# A nanobody against a putative copper-exporting P-type ATPase A from Methanosarcinaceae

Target sequence, possibly a single domain: MTQEIININGMMCGHCQATVEKAIKAVKGVKNVKVDLEKKQAAVEYDDAATDMSKIKKAVTDAGYEVVV

Starting nanobody, numbered sequentially: QVQLVESGGGLVQAGGSLTLSCVASGRTDSLENMGWFRQAPGKEREFVAAIVLVFGRPNYADSVKGRFTISRDDAKNTVYLQMNSLKPEETAVYYCAASLHINYRRLRREPDYWGQGTQVTVSS

The predicted pose of the binder on its target:
């Protein structure tokens, strides 16, 4: 089990938060996600044997949001 | 700048229980992990427990699993260590620690902040 922070642009409201959380949560191997609109971040907890940050970041960009490096 | 202040240490008989508290103050919104280490006389400081603040995910040293419970308050600036079934060899100074990194391995290896410590003495 590992944890990572993703910095995300374009989240302006609670609907955006819910959309990003749902997109990340749908990735196989993700256990928990918490989006913080003020920090523009998603905290993610995942099984690194089942998934990786590349797949999780892709889920964010596929949902229409920019991942900041 | 974060300051960590421990409380709840003291003398307890073997088999007894004690709860430690650690209050973080300052720029606490940047903290991602908090936990506890201990140092017995003549020994190296060792990891006891940690909690990933945003998820409430605990991690324990093998030696304390099942006897110790780490938890956090709703504001995520205070953590507690409930210590049950204490053994004399657990006599040590207990230190609160915190990390800016969400991955608990960073806290375990290299915390960003330390408290001053609180003495726990377990008499036989």
């Amino acid at each position: 089990m590992t944890q990572e922070i993703i910095n995300i642009n374009g989240m302006m409201c609670g609907h955006c938060q819910a959309t990003v959380e749902k997109a990340i949560k749908a990735v196989k191997g993700v256990k928990n996600v918490k989006v913080d609109l003020e920090k523009k971040q998603a905290a993610v907890e995942y099984d690194d044997a089942a998934t990786d940050m590349s797949k999780i970041k892709k889920a964010v960009t596929d949902a229409g949001y920019e991942v900041v490096v | 700048q974060v300051q960590l202040v421990e409380s709840g240490g003291g003398l307890v008989q073997a088999g007894g229980s004690l709860t430690l508290s650690c209050v973080a103050s300052g720029r606490t919104d940047s903290l991602e992990n908090m936990g506890w280490f201990r140092q017995a006389p003549g020994k190296e400081r060792e990891f006891v427990a940690a909690i990933v603040l945003v998820f409430g995910r605990p991690n324990y040293a093998d030696s304390v699993k099942g006897r110790f419970t780490i938890s956090r308050d709703d504001a995520k600036n205070t953590v507690y260590l409930q210590m049950n079934s204490l053994k004399p060899e657990e006599t040590a100074v207990y230190y609160c620690a915190a990390s800016l990194h969400i991955n608990y391995r960073r806290l375990r290896r290299e915390p960003d902040y330390w408290g001053q410590g609180t003495q726990v003495t377990v008499s036989s």

All structures, and all verdicts on whether binding rose, fell or held, were computed rather than measured.

## The CDRs along the target's strands

For binding to the target, V54Y+I102Q was predicted to be very harmful. In the starting design, our first reference, V54 of CDR2 lay against target K34 and A43, and I102 of CDR3 against target Q3, E4 and I5. The variant could not be placed reliably. A bulky ring may have crowded the first site, or a polar amide weakened the second.

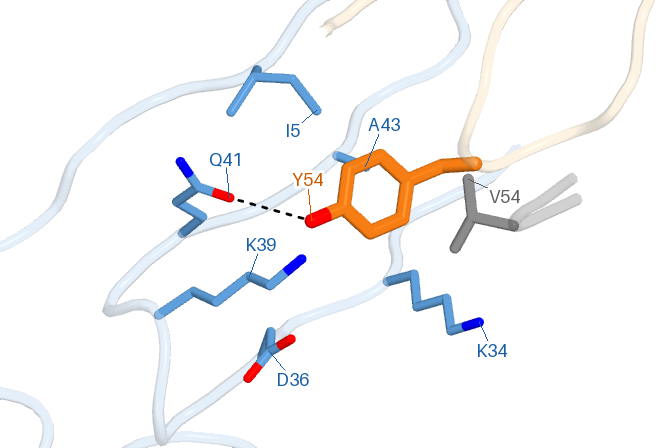
V54Y near target K34, Q41 and A43, with the old side chain gray, the new one orange and target residues blue. Dashes in these pictures mark polar contacts in a single prediction; the text goes by what most predictions agree on, which may be fewer bonds.

F55S+I102H came out as a strongly affinity-reducing change in the model. The binder's F55 had covered target Q3, N32, V33, A43, V44 and E45, a patch far too broad for serine. That loss could explain why no convincing complex emerged, though the more polar histidine may have contributed.

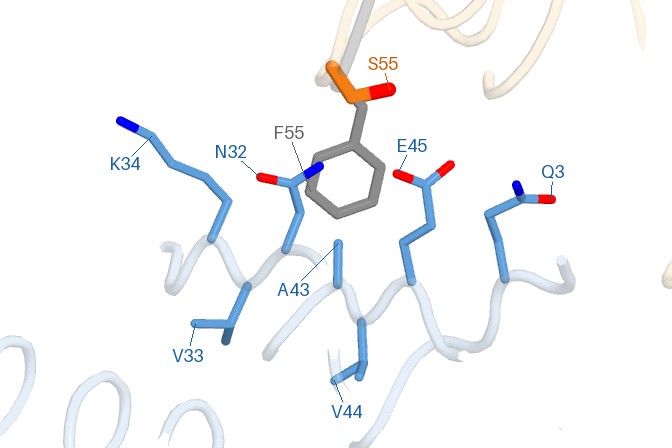
F55S overlaid on the reference pose, with target Q3, N32, V33 and A43 to E45.

With D29N, predicted affinity was maintained. This CDR1 residue hydrogen-bonded to target K39 through the backbone, which asparagine did equally well. The binder's E32 gained a salt bridge to K39, while its R57 lost packing against target E45. The mutation was not kept.

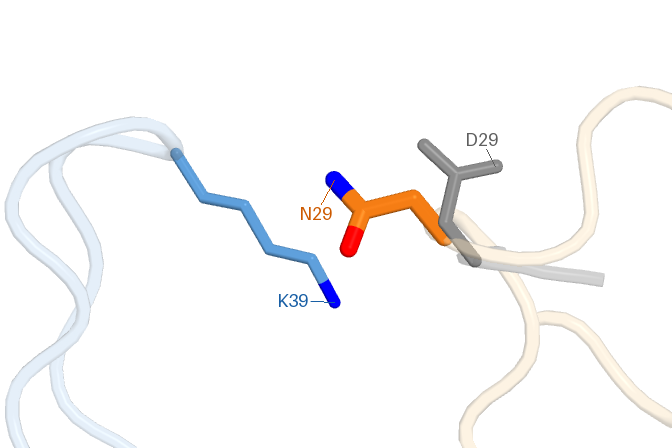
D29N beside target K39.

In silico, affinity fell far below the reference with I102L+N103L, and the binding mode became uncertain. Leucine kept position 102 hydrophobic but moved its branch point, and at 103 it could not make asparagine's hydrogen bond to target T2. Either could have unsettled CDR3.

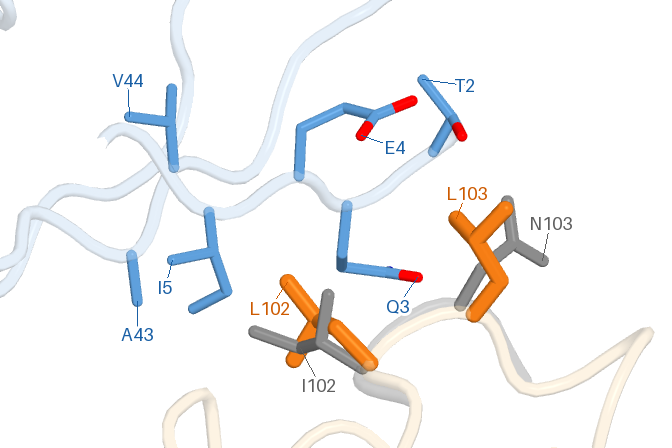
I102L+N103L overlaid on the reference pose, with target T2 to I5 and A43.

V54W+R57Q+N103Q was predicted to do severe harm to binding. It put a large indole against target K34 and A43, removed the charge with which binder R57 paired with target E45, and lengthened the amide that had reached target T2. No dependable model remained to separate these effects.

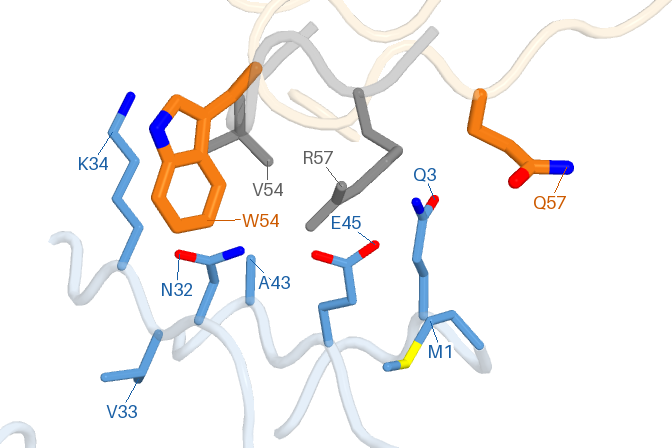
V54W+R57Q near target K34, A43 and E45.

D29A+F55Y was computed to reduce affinity sharply, leaving the orientation unresolved. Alanine could in principle keep the backbone bond to target K39, so I suspected the tyrosine, whose hydroxyl might fit poorly where the F55 ring met the target. The pair alone could not establish that.

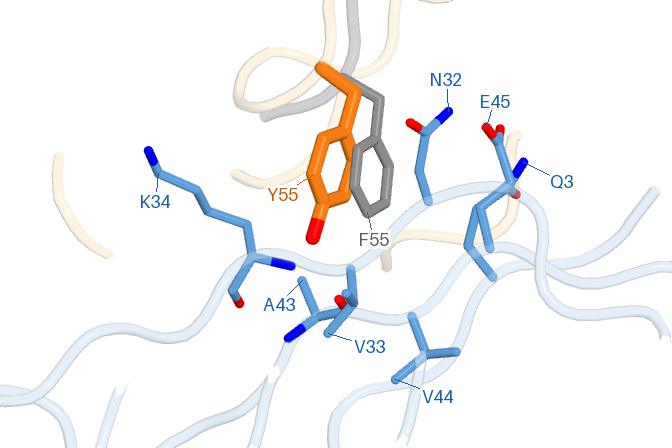
F55Y overlaid on the reference pose, with target N32, V33 and A43 to E45.

With E32Q+F55I+N103Y, predicted affinity worsened greatly, and no credible complex formed. The binder's E32 had only grazed target I5. The more obvious costs were trading the flat F55 ring for a smaller, branched side chain and putting a bulky tyrosine beside target T2.

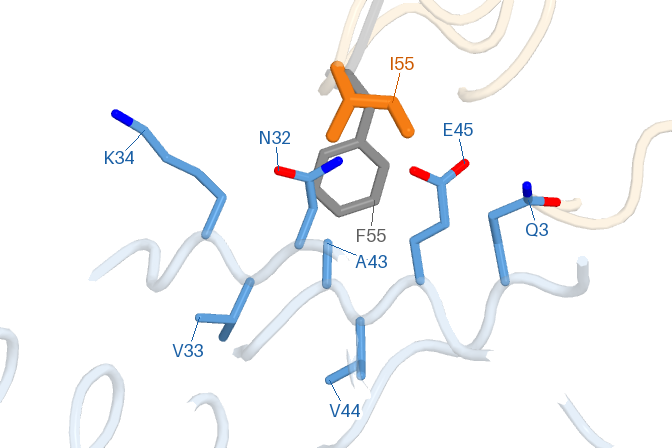
F55I overlaid on the reference pose, with target N32, V33 and A43 to E45.

The modelled affinity of F55L+N103R+Y104K dropped far below the reference. Leucine offered less surface than the F55 ring, while two positive charges replaced the binder's T2 partner and a tyrosine that had brushed target Q3. Without a trustworthy placement, the cause stayed open.

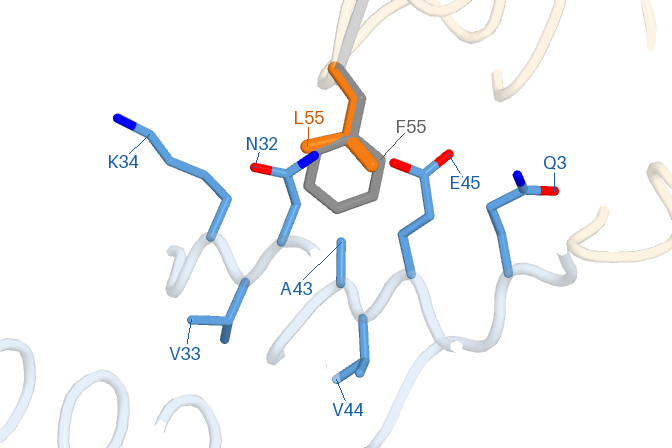
F55L overlaid on the reference pose, with target Q3, N32, V33 and A43 to E45.

R57K+N103T was very damaging to predicted binding, and the docking became unreliable. Both mutations were mild, but lysine lacks the broad guanidinium that had engaged target E45, and threonine is shorter than the asparagine that had reached target T2. Geometry may have mattered beyond charge and polarity.

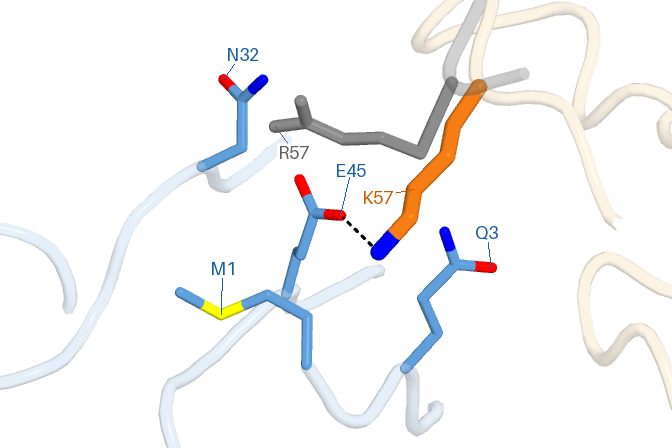
R57K near target N32 and E45.

V54E+F55K was a strongly affinity-reducing change in the calculation, with no well-defined complex. Glutamate might have paired with target K34, and lysine with target E45, but the original residues had supplied nonpolar contact across target A43 and its neighbors. Burying charges there was probably costly.

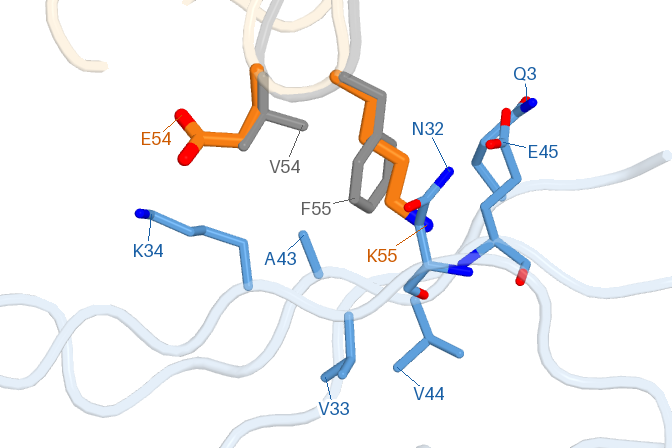
V54E+F55K overlaid on the reference pose, with target K34, A43 and E45.

## CDR1 and the K39 loop

With S30W, predicted affinity improved. Serine had made no consistent contact, whereas tryptophan rested against target K39, plausibly because an indole suits lysine's long aliphatic stem. The gain came even though binder R57 lost its packing on target E45 and binder N103 its hydrogen bond to target T2. This variant became the reference.

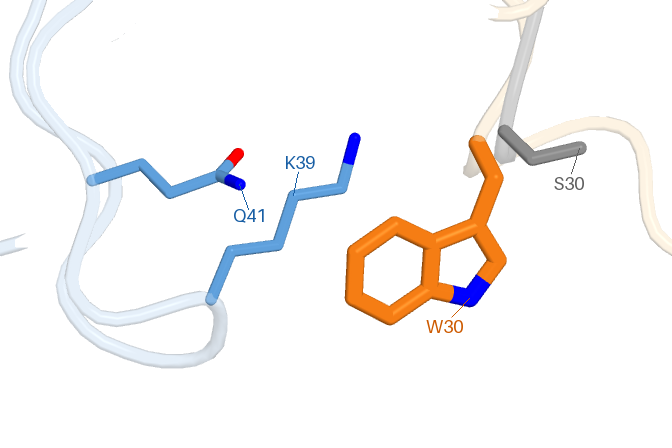
S30W beside target K39 and Q41.

## Around target Q3

In silico, F55L+N103K bound far more weakly than the new reference and had no reliable placement. The binder's N103 had by then only skimmed target Q3, which made the loss of the broad F55 ring the likelier cause, although the added charge could not be excluded.

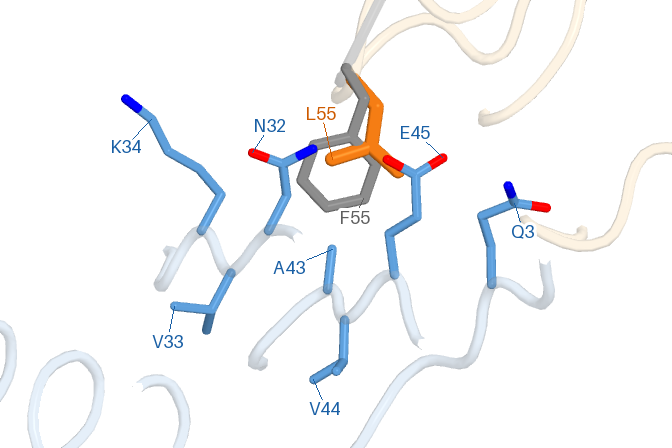
F55L overlaid on the reference pose, with target Q3, N32, V33 and A43 to E45.

V52L was predicted to be very harmful to binding. The binder's V52, in CDR2, had sat against target Q3, and with leucine the complex could no longer be modelled convincingly. That single contact did not explain so large an effect.

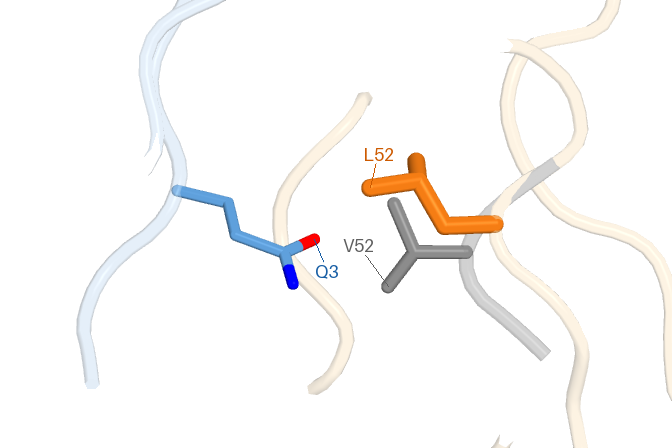
V52L beside target Q3.

V52I also reduced computed affinity sharply, leaving the binding mode undefined. Isoleucine kept valine's β-branch and added just one carbon next to target Q3. In this reference, the position seemed sensitive to even a small enlargement.

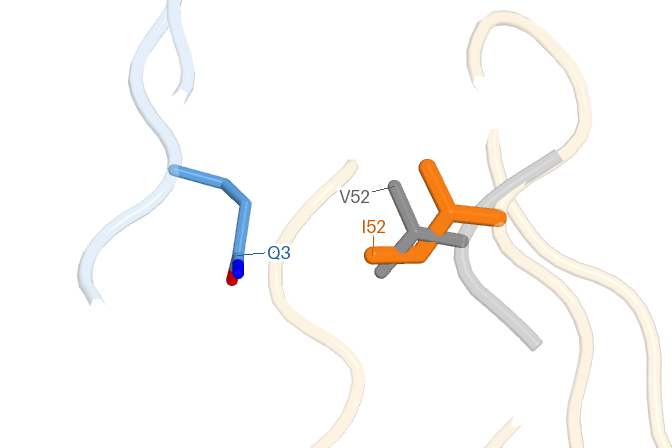
V52I beside target Q3.

With V52I+H101D+Y104E, predicted affinity improved, and all three mutations were carried forward. The binder's I52 kept the contact with target Q3, and position 101 had no lasting contact before or after. Where Y104 had made no stable contact, E104 lay along Q3 and formed a backbone hydrogen bond to it, despite bringing its charge near target E45.

Elsewhere, binder R57 regained its packing against target E45, N103 recovered its bond to target T2, and I102 reached target A43, while F55 let go of Q3. Since V52I alone had fared so badly, one or both CDR3 mutations evidently changed its effect, perhaps by reseating the loops around Q3.

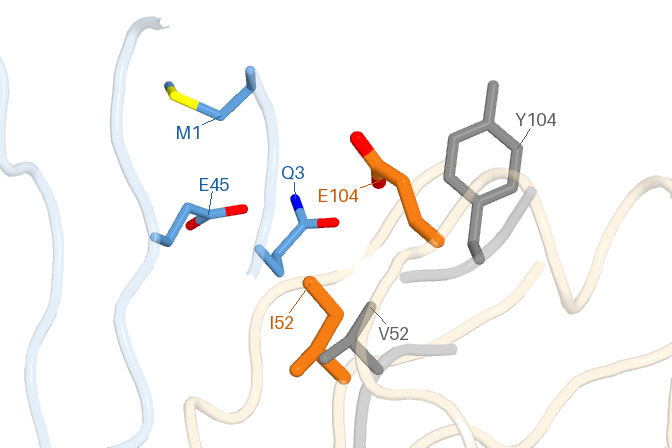
V52I+Y104E with target M1, Q3 and E45.

## The interface rim and its neighbors

The modelled affinity of D29E+F55Y+R57K declined steeply from the updated reference, with no dependable complex. The variant lengthened the side chain near target K39, added a hydroxyl to the central ring and reshaped the partner of target E45. The last two mutations had each appeared in an earlier poor variant, but never alone.

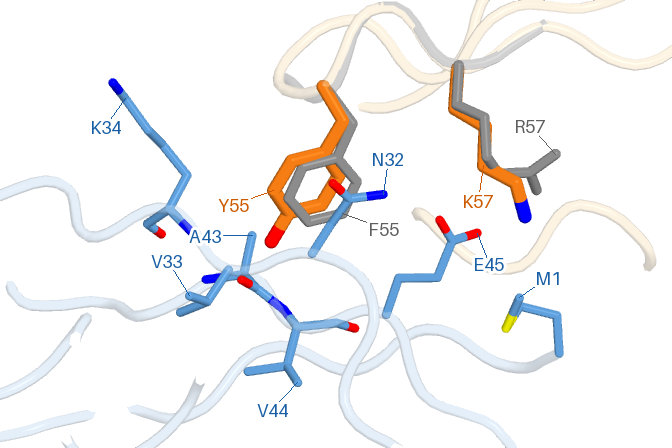
F55Y+R57K overlaid on the reference pose, with target N32, V33 and A43 to E45.

E32D+R105I was predicted to harm binding severely, and the placement became doubtful. The binder's E32 had made only a glancing contact with target I5, and its R105 no regular contact at all. The contacts did not explain this result, though the residues may have supported the loop conformations.

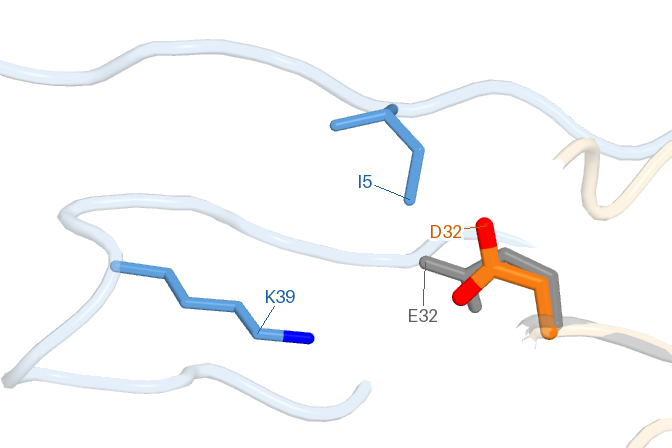
E32D overlaid on the reference pose, with target I5 and K39.

D29N+L107F was an affinity-enhancing change in the model and became the reference. The binder's N29 retained the backbone bond to target K39, and neither leucine nor phenylalanine at 107 touched the target consistently. Instead, binder N103 gained a hydrogen bond to the backbone of target Q3, and binder R106 formed a salt bridge with target E4. Since D29N had been neutral earlier, F107 may have repositioned CDR3, but it was never tested alone.

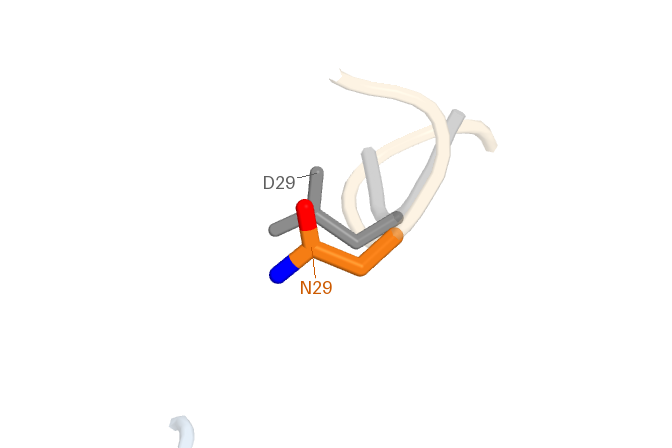
D29N, with no target residue close enough to be drawn.

With R109E, predicted affinity was about unchanged. Neither side chain at this CDR3 position engaged the target in a sustained way, which probably explained why the charge reversal mattered so little. It was not kept.

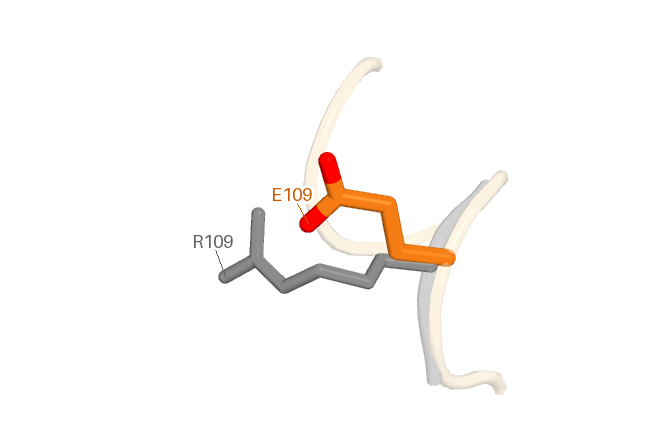
R109E, with no target residue close enough to be drawn.

## The assembled interface

The best design was D29N+S30W+V52I+H101D+Y104E+L107F. Its predicted binding was far better than the starting design's, with moderate confidence in the modelled interface.

Final sequence: QVQLVESGGGLVQAGGSLTLSCVASGRTNWLENMGWFRQAPGKEREFVAAIILVFGRPNYADSVKGRFTISRDDAKNTVYLQMNSLKPEETAVYYCAASLDINERRFRREPDYWGQGTQVTVSS

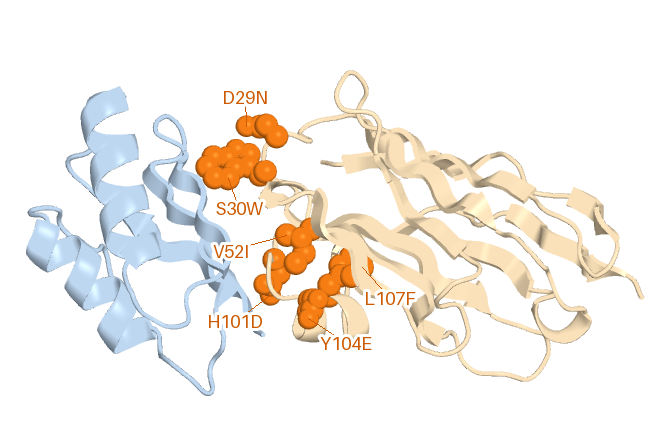
The final complex, with the target pale blue, the binder pale orange and the side chains that differ from the start as orange spheres.

The predictions favored a nonpolar center on the target's strands: phenylalanine at binder 55 over target N32, V33 and A43 to E45, a compact valine at 54 against K34 and A43, and isoleucine at 102 along Q3 to I5. Around it, they favored arginines at binder 57 and 106 for target E45 and E4, and asparagine at 103 for target T2 and Q3. Every variant that replaced binder 54, 55, 57, 102 or 103 did much worse, although all carried multiple mutations, so the individual requirements remained inferences.

The predicted gains came at the edges. Target K39 favored a tryptophan at binder 30 beside the backbone bond from 29, and target Q3 was well served by I52 and E104 in a design that also carried D101. F107 accompanied additional polar contacts from CDR3. The models argued against bulk or charge at binder 54, any tested substitute for the F55 ring, enlarging 52 on its own, and assuming that a residue with little target contact was free to change.